# Antibody mutations against a helix-turn-helix protein

The target is a helix-turn-helix domain-containing protein from Pseudomonadota.

Target sequence: MRPTTFECLLAHFAGTPMLPIEAVAKYLDIDKDTLISKIHRRKISFTYFRATDGQKGKKFVMVADLADHIDNCREKALEQMAKFPSFAATSEENNSKSE

Starting antibody Fv, with heavy (H:) and light (L:) chains each numbered sequentially: VH: EVKLHQSGAELVNPGASVKISCKAPGYTNIYDDIEWVKQRPGHGLEWIGEINLGNGETNYNEKFKDKATFTADTSSNTAYMQLSSLTSDDSAVYYCAKNNMKYWGQGTTVTVSS VL: DIELTQSPSSMYASLGERVTITCKASQDIDDLLNWFQQKPGKSPKTLIYHSDKLADGVPSRFSGSGSGQDYSLIISSLEFEDMGIYYCLQAASLPSTFGGGTKLELK

Predicted complex (target, then binder):
């Protein structure tokens, strides 16, 4: 039985249950301010929280939420592939034929 | 330095359509959005909407929902905006932008003749 | 939609003067506010992002401040090259919205 995405992320991040948002941005290869904007716009399925009061407090993301995001990205990629049949050459031939 | 390249100026008749291109350099990841902005002479900047270059997902400003249509070609890293049913109010400079508007295209002037 | 109200809509200022431009949002935007400069015939250029962070290559005389609904762009000592139109943008909610702009002219 292979480990879950969550278990792999915990191993990668030395068992810590939450991450600074900077670490999440680096892991996903996205500009930090773009990531924050996408979270506010509900364009990313996870969110951040602050350990202190105020707008300037450090932002954290739960590793479990990052894991769910990664799994969701995989599911969306599989859905996108289903729009283009697994035999892409066969699909292209059929489209050419209908011309 | 990241530079977005837009297609050239357009002079079009009322009621026609026009399609503007915006080519982004480099490789696209699933977080890359191209945003579109309108600027009329003497008016400010208006956000038209955005398209994700990786998966084609779009978000439109409601004001432009029936005016603009976004498409993307992931293989060429190019976004397109089609403007339909053109009127004089559509005469403007149109910009594309990337990375939360950190990088801007040079602008495309659209002029709708009388 | 989140409305951004910029003040003033236009102003005249002298070289060396301290200039303040304000942007008020209709709701809390959590510091997700950018400032742009646009010179005639040019694309907008980012000055400040995330309320108070200076973009690369932008002179240190530019600064940003604010929180919640109230934000400011400050030019500590106006230079000739600072003429143009300044816009704020909120990136907190769809649709993104711009302020109405502030035209800055030399006296």
């Amino acid at each position: 039985m292979r480990p879950t995405t969550f278990e792999c992320l915990l191993a990668h991040f030395a068992g810590t249950p939450m991450l600074p948002i900077e670490a999440v941005a680096k892991y996903l290869d996205i500009d930090k301010d773009t990531l924050i904007s996408k979270i506010h716009r509900r364009k990313i399925s996870f969110t951040y929280f602050r350990a202190t009061d105020g707008q300037k407090g450090k932002k954290f993301v739960m590793v479990a939420d990052l894991a769910d995001h990664i799994d969701n990205c995989r599911e969306k990629a599989l859905e996108q592939m289903a729009k283009f049949p697994s035999f892409a050459a066969t699909s292209e031939e059929n489209n050419s034929k209908s011309e | 330095e990241v530079k977005l390249h837009q297609s050239g100026a357009e002079l079009v008749n009322p009621g026609a359509s026009v399609k503007i291109s915006c080519k982004a350099p480099g490789y696209t990841n699933i977080y890359d959005d191209i945003e579109w902005v309108k600027q009329r002479p003497g008016h400010g900047l208006e956000w038209i909407g955005e398209i994700n270059l990786g998966n084609g997902e779009t978000n439109y400003n409601e004001k432009f929902k029936d005016k603009a249509t976004f498409t993307a070609d992931t293989s060429s890293n190019t976004a397109y905006m089609q403007l339909s049913s053109l009127t004089s109010d559509d005469s403007a400079v149109y910009y594309c932008a990337k990375n939360n508007m950190k990088y801007w295209g040079q602008g495309t002037t659209v002029t709708v003749s009388s | 939609d989140i409305e951004l109200t910029q003040s003033p809509s236009s102003m005249y200022a002298s070289l060396g003067e301290r200039v303040t431009i304000t942007c008020k949002a209709s709701q809390d935007i959590d510091d997700l506010l950018n400032w742009f400069q646009q010179k005639p015939g040019k694309s907008p250029k980012t000055l400040i992002y995330h309320s108070d962070k200076l973009a690369d290559g932008v002179p240190s005389r530019f600064s940003g401040s604010g929180s919640g609904q109230d934000y400011s762009l400050i030019i500590s000592s106006l230079e000739f090259e600072d003429m143009g139109i300044y816009y704020c943008l909120q990136a907190a909610s769809l649709p993104s919205t711009f302020g109405g702009g502030t035209k800055l002219e030399l006296k």

All structures and binding effects described here are computed, and none has been measured.

## CDR-H1 and CDR-L3

Step 1 changes H:aspartate 33 to glutamate and L:leucine 94 to valine, and the result ranks lower than the starting design. H:Asp33, in CDR-H1, forms salt bridges with target Lys38 and Lys43, while L:Leu94, in CDR-L3, rests against target Arg41. The mutant cannot be placed reliably on the target, so its contacts are unknown. Glutamate keeps the charge but reaches farther, and valine is shorter than leucine, so either could spoil the fit.

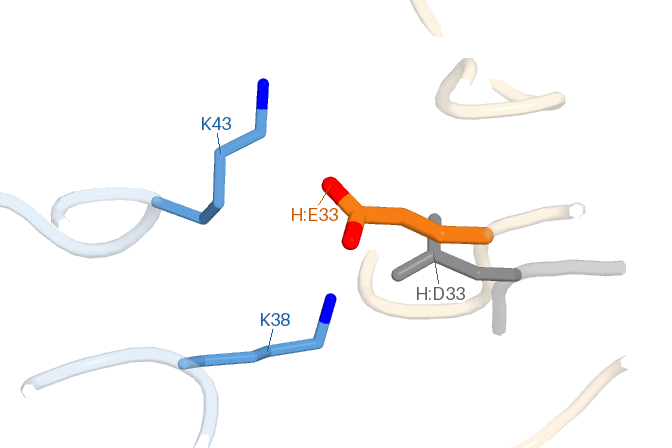
H:aspartate 33 to glutamate beside target Lys38 and Lys43, with the old side chain in gray, the new one in orange and target residues in blue. The close-ups each come from a single predicted structure, whose polar contacts are dashed; the text follows the consensus of the predictions, so the two can differ.

Step 2, H:tyrosine 31 to leucine with L:serine 51 to proline, is predicted to bind worse. H:Tyr31 lies against target Leu28, Ile30, Lys38 and Ile44. It also hydrogen-bonds to target His69 and makes a backbone hydrogen bond with Lys38. L:Ser51, in CDR-L2, has no lasting contact. The mutant's position is uncertain. Leucine lacks both the ring and the hydroxyl of tyrosine, but proline could also distort CDR-L2.

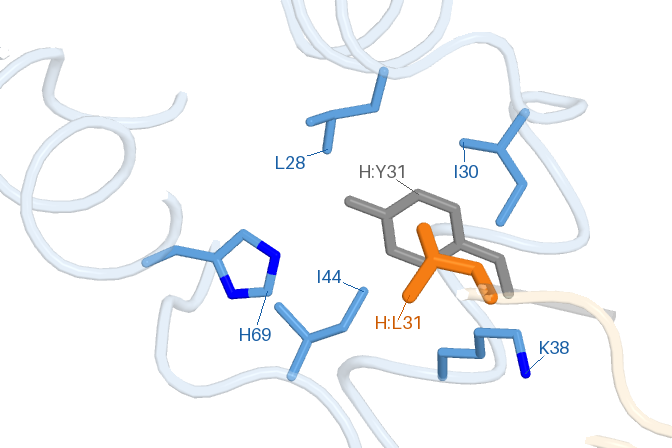
H:tyrosine 31 to leucine among target Leu28, Ile30, Lys38, Ile44 and His69.

In step 3, changing L:alanine 92 to glutamine gives a design that ranks higher and becomes the running best. The alanine, in CDR-L3, only grazes target His40 and Arg41, whereas glutamine lies against His40 and hydrogen-bonds to it. A longer side chain ending in an amide seems to suit this polar ring. The gain comes even though H:Glu50 loses its salt bridge to Arg41 and L:Asp30 loses its own hydrogen bond to His40.

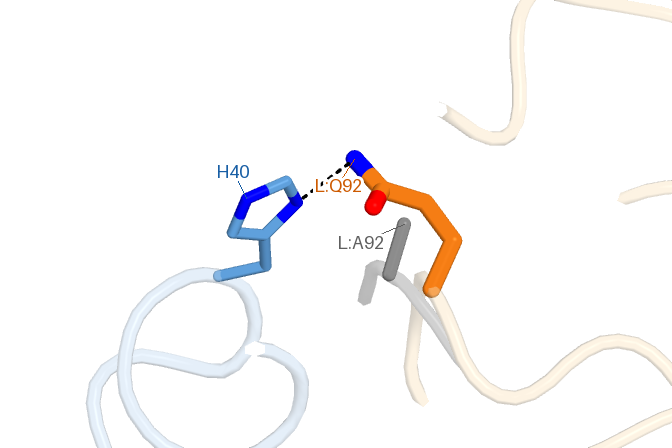
L:alanine 92 to glutamine next to target His40.

Step 4 combines H:tyrosine 31 to valine with L:histidine 50 to lysine and ranks far lower than the running best. L:His50, in CDR-L2, sits against target Asp33, and H:Tyr31 occupies the patch around target Leu28, Ile30, Ile44 and His69. No dependable complex emerges. Lysine might be expected to suit an aspartate, but valine is probably too small to cover the tyrosine's patch. The two effects cannot be separated.

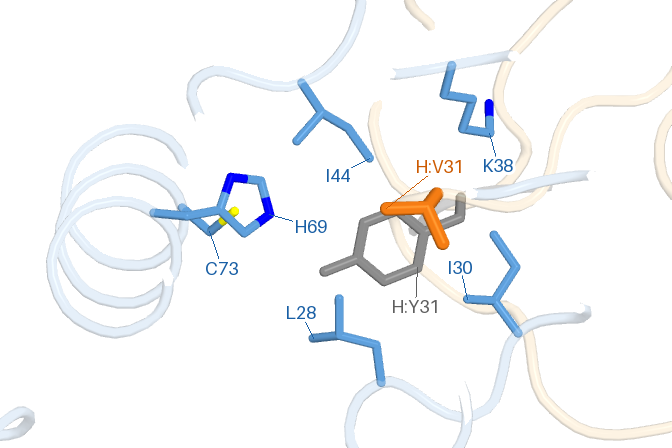
H:tyrosine 31 to valine with target Leu28, Ile30, Lys38, Ile44, His69 and Cys73.

## Loops facing the target's basic residues

Step 5 changes H:asparagine 59 to aspartate, L:aspartate 31 to tyrosine and L:glutamine 90 to arginine, a set predicted to bind worse. In CDR-H2, the new aspartate turns a marginal contact with target Lys43 into a salt bridge. In CDR-L1, tyrosine lies against target Gln55 and Lys56, giving up the aspartate's hydrogen bond to the former and salt bridge to the latter. L:Arg90 has no persistent contact, where glutamine brushed target Arg41.

Elsewhere, H:Glu35 and H:Glu50 gain salt bridges to Arg41, and H:Tyr31 trades its packing against His69 for packing against Lys38. L:Asp30 loses its contacts with target His40 and Tyr48. The light-chain losses may outweigh the new charge pairs, although no single mutation can be blamed.

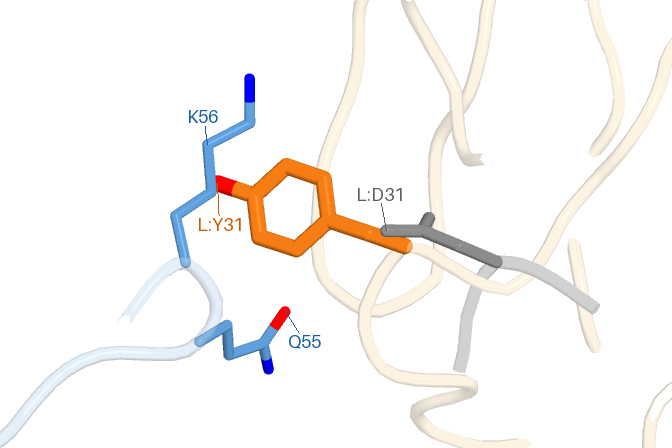
L:aspartate 31 to tyrosine beside target Gln55 and Lys56.

Predicted binding is much worse in step 6, which pairs H:tyrosine 31 to valine with L:alanine 91 to glycine. L:Ala91, in CDR-L3, makes backbone hydrogen bonds with target Ser37 and Arg41. Glycine could in principle keep these, but it may loosen the loop. The mutant's placement is again unreliable. Valine at H:31 now accompanies a large drop with two different partner mutations, which points toward the lost tyrosine as a cause.

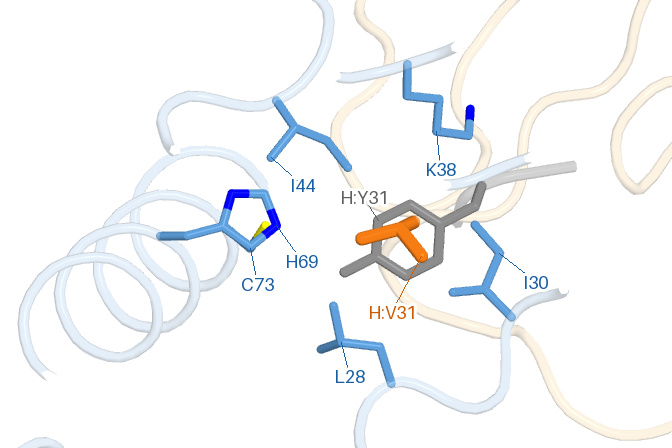
H:tyrosine 31 to valine, shown with target Leu28, Ile30, Lys38, Ile44, His69 and Cys73.

With H:aspartate 33 to serine and H:asparagine 52 to arginine, step 7 ranks far lower. Serine removes the charge that pairs with target Lys38 and Lys43. Arginine puts a positive charge in CDR-H2, where the asparagine just reaches Lys38. The model settles on no trustworthy arrangement, but both mutations plausibly make the antibody a poorer match for these lysines.

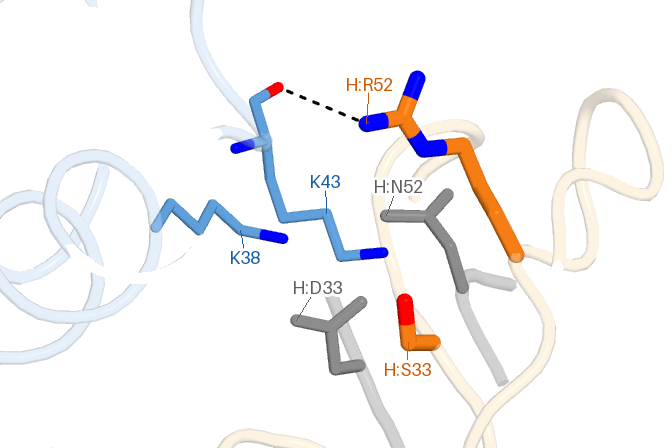
H:aspartate 33 to serine and H:asparagine 52 to arginine near target Lys38 and Lys43.

## The rim and centre of the interface

Step 8 introduces H:glycine 54 to tyrosine, H:asparagine 99 to serine and L:aspartate 30 to histidine, and it is predicted to bind better. H:Tyr54, in CDR-H2, makes faint contact with target Ala77, where glycine made no regular contact. H:Ser99, in CDR-H3, skims target Asp31 and Thr34 as the asparagine did. L:His30, in CDR-L1, stays against target His40 but gives up the aspartate's contact with Gln55, hydrogen bond to Tyr48 and salt bridge to Arg50. These contacts do not explain the improvement, and all three mutations enter the running best without individual credit.

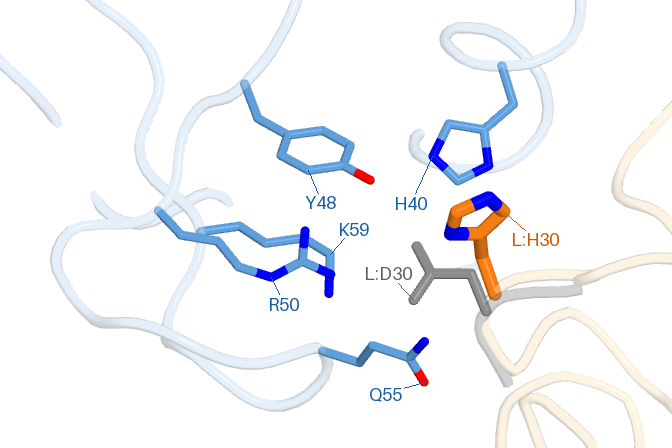
L:aspartate 30 to histidine with target His40, Tyr48, Arg50, Gln55 and Lys59.

Step 9, H:threonine 28 to valine with L:serine 93 to alanine, ranks higher, and both mutations are kept. Neither residue at H:28, in CDR-H1, holds a contact with the target. At L:93, in CDR-L3, alanine preserves the backbone hydrogen bond to target Arg41, so that bond does not need the serine hydroxyl. With the contacts unchanged, the source of the gain is unclear.

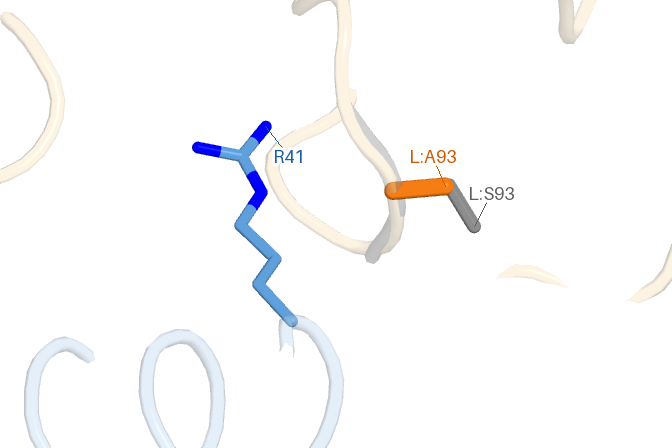
L:serine 93 to alanine beside target Arg41.

Step 10 changes H:tyrosine 31 to lysine, H:asparagine 100 to glutamate and L:alanine 93 to isoleucine, and it is predicted to bind far worse. The complex is too uncertain for contacts to be read, but each mutation carries a plausible cost. Lysine brings a positive charge to a largely hydrophobic patch bordered by target Lys38. Glutamate adds a negative charge where H:Asn100 lightly meets target Asp33, Thr34 and Ser37. Isoleucine adds bulk at the backbone hydrogen bond to target Arg41.

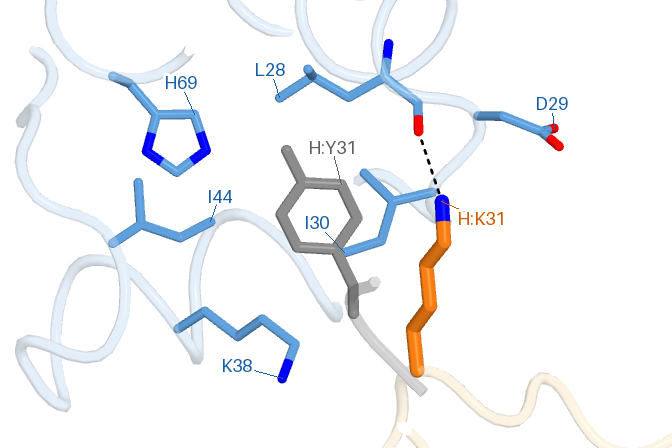
H:tyrosine 31 to lysine among target Leu28, Asp29, Ile30, Lys38, Ile44 and His69.

## CDR-L2 and CDR-H3

In step 11, L:aspartate 52 to serine with L:lysine 53 to glutamate ranks lower than the running best. Neither original CDR-L2 residue engages the target consistently, and nor does the serine. L:Glu53 forms a new salt bridge with target Lys32, but H:Lys102 loses its hydrogen bond to target Thr34.

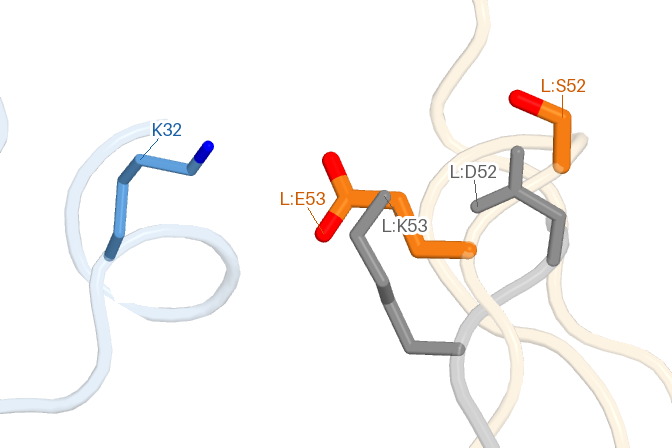
L:lysine 53 to glutamate and L:aspartate 52 to serine near target Lys32.

Step 12 pairs L:serine 51 to alanine with L:lysine 53 to glutamate and is also predicted to bind worse. Position L:51 stays clear of the target with either side chain. The same exchange recurs: L:Glu53 pairs with Lys32, and the bond between H:Lys102 and Thr34 disappears.

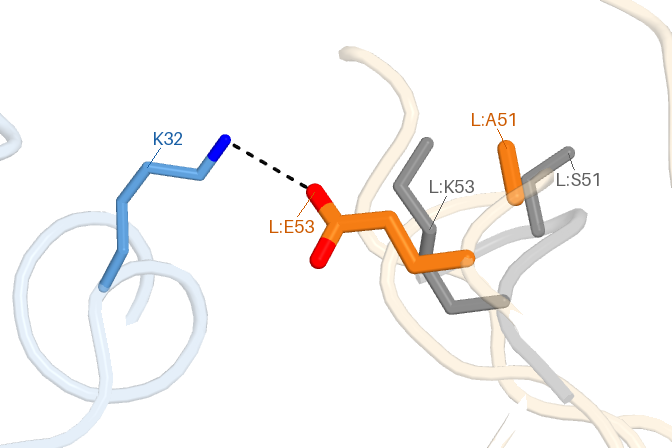
L:lysine 53 to glutamate and L:serine 51 to alanine near target Lys32.

L:lysine 53 to glutamate alone, in step 13, ranks lower. The Lys32 salt bridge again appears and the Thr34 hydrogen bond is again lost, so this mutation suffices for both changes and for the drop. The new charge pair may be worth less than the contact it displaces. Lys32 also lies between target Asp31 and Asp33, a neighbourhood that may disfavor another acid.

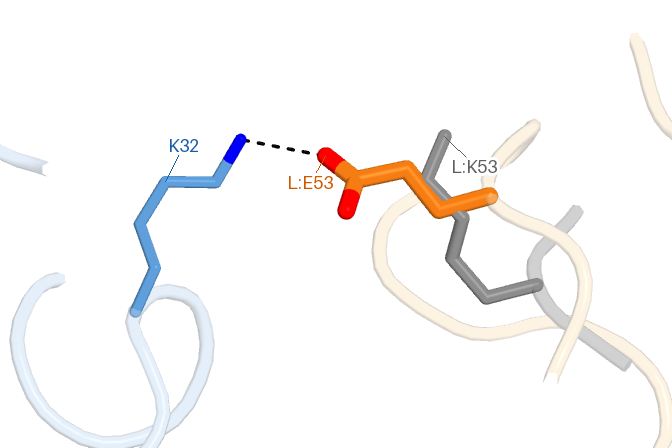
L:lysine 53 to glutamate facing target Lys32.

L:serine 51 to alanine alone, in step 14, leaves predicted binding about the same, and the running best is unchanged. Neither side chain has a stable contact with the target, consistent with a position that tolerates losing its hydroxyl.

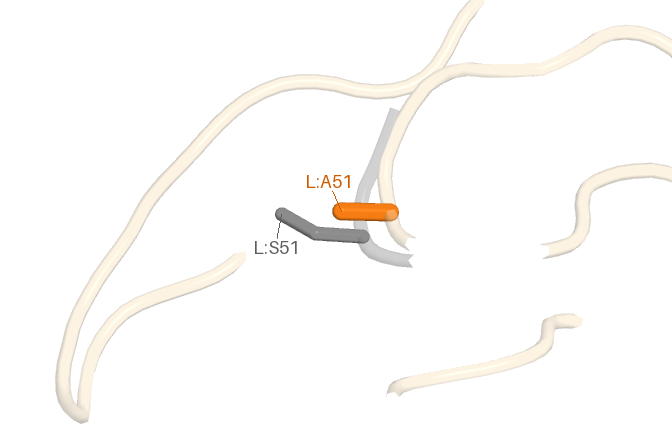
L:serine 51 to alanine, with no target residue near enough to be drawn.

Step 15 combines H:methionine 101 to valine with L:serine 51 to alanine and ranks higher, so both are carried forward. Neither position keeps a contact with the target before or after. However, the neighbouring H:Asn100 now lies against target Thr34 and hydrogen-bonds to both Thr34 and Ser37. Because the alanine is neutral alone, the valine probably accounts for the gain. Its compact, branched side chain may shape CDR-H3 so that the asparagine reaches the target helix.

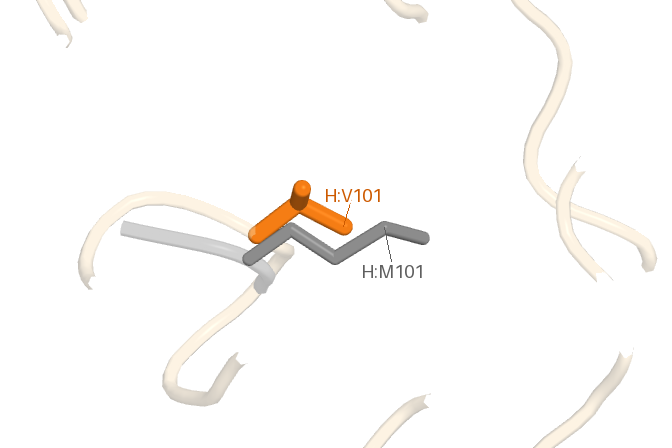
H:methionine 101 to valine, which has no target residue close enough to show.

## What the target wants from a binder

The design from step 15 is the best overall. It is predicted to bind far better than the start, and its interface is modelled with confidence. It carries H:Val28, H:Tyr54, H:Ser99, H:Val101, L:His30, L:Ala51, L:Gln92 and L:Ala93.

Final sequence: VH: EVKLHQSGAELVNPGASVKISCKAPGYVNIYDDIEWVKQRPGHGLEWIGEINLYNGETNYNEKFKDKATFTADTSSNTAYMQLSSLTSDDSAVYYCAKSNVKYWGQGTTVTVSS VL: DIELTQSPSSMYASLGERVTITCKASQDIHDLLNWFQQKPGKSPKTLIYHADKLADGVPSRFSGSGSGQDYSLIISSLEFEDMGIYYCLQAQALPSTFGGGTKLELK

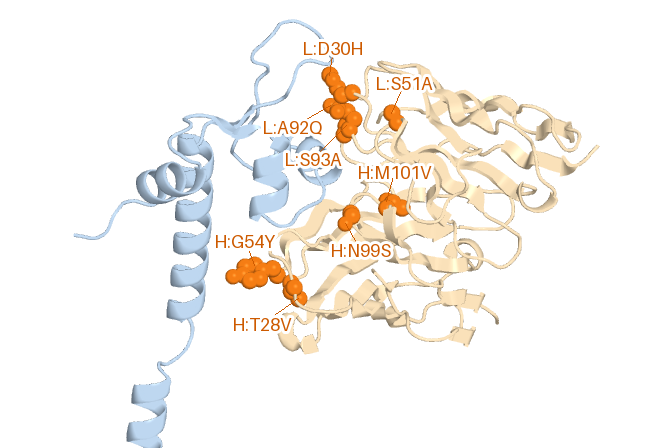
The final complex, with the target in pale blue, the binder in pale orange and side chains that differ from the start as orange spheres.

The predictions favor tyrosine at H:31, where a large ring covers target Leu28, Ile30 and Ile44 and a hydrogen bond reaches His69. Beside it, H:Ile30 meets target Cys73. They also favor acids opposite the target's lysines: H:Asp33 for Lys38 and Lys43, H:Glu50 for Lys43, and L:Asp31 for Lys56.

Along the target helix from Asp33 to Arg41, the favored design mixes polar and nonpolar partners. H:Asn100 bonds to Thr34 and Ser37, while H:Lys102 bonds to Thr34 and pairs with target Asp31 and Asp33. L:Leu32 provides a hydrophobic surface for Ile36 and its neighbours, and L:Gln92 offers His40 an amide, with L:His30 alongside. Arg41 is held by backbone hydrogen bonds with L:Ala91 and L:Ala93, together with L:Leu94 and L:Ser96. Valine at H:101 appears to help indirectly.

The predictions disfavor glutamate at L:53, despite its salt bridge. They also argue against leucine, valine or lysine at H:31 and against glutamate or serine at H:33, although these are tested only alongside other mutations.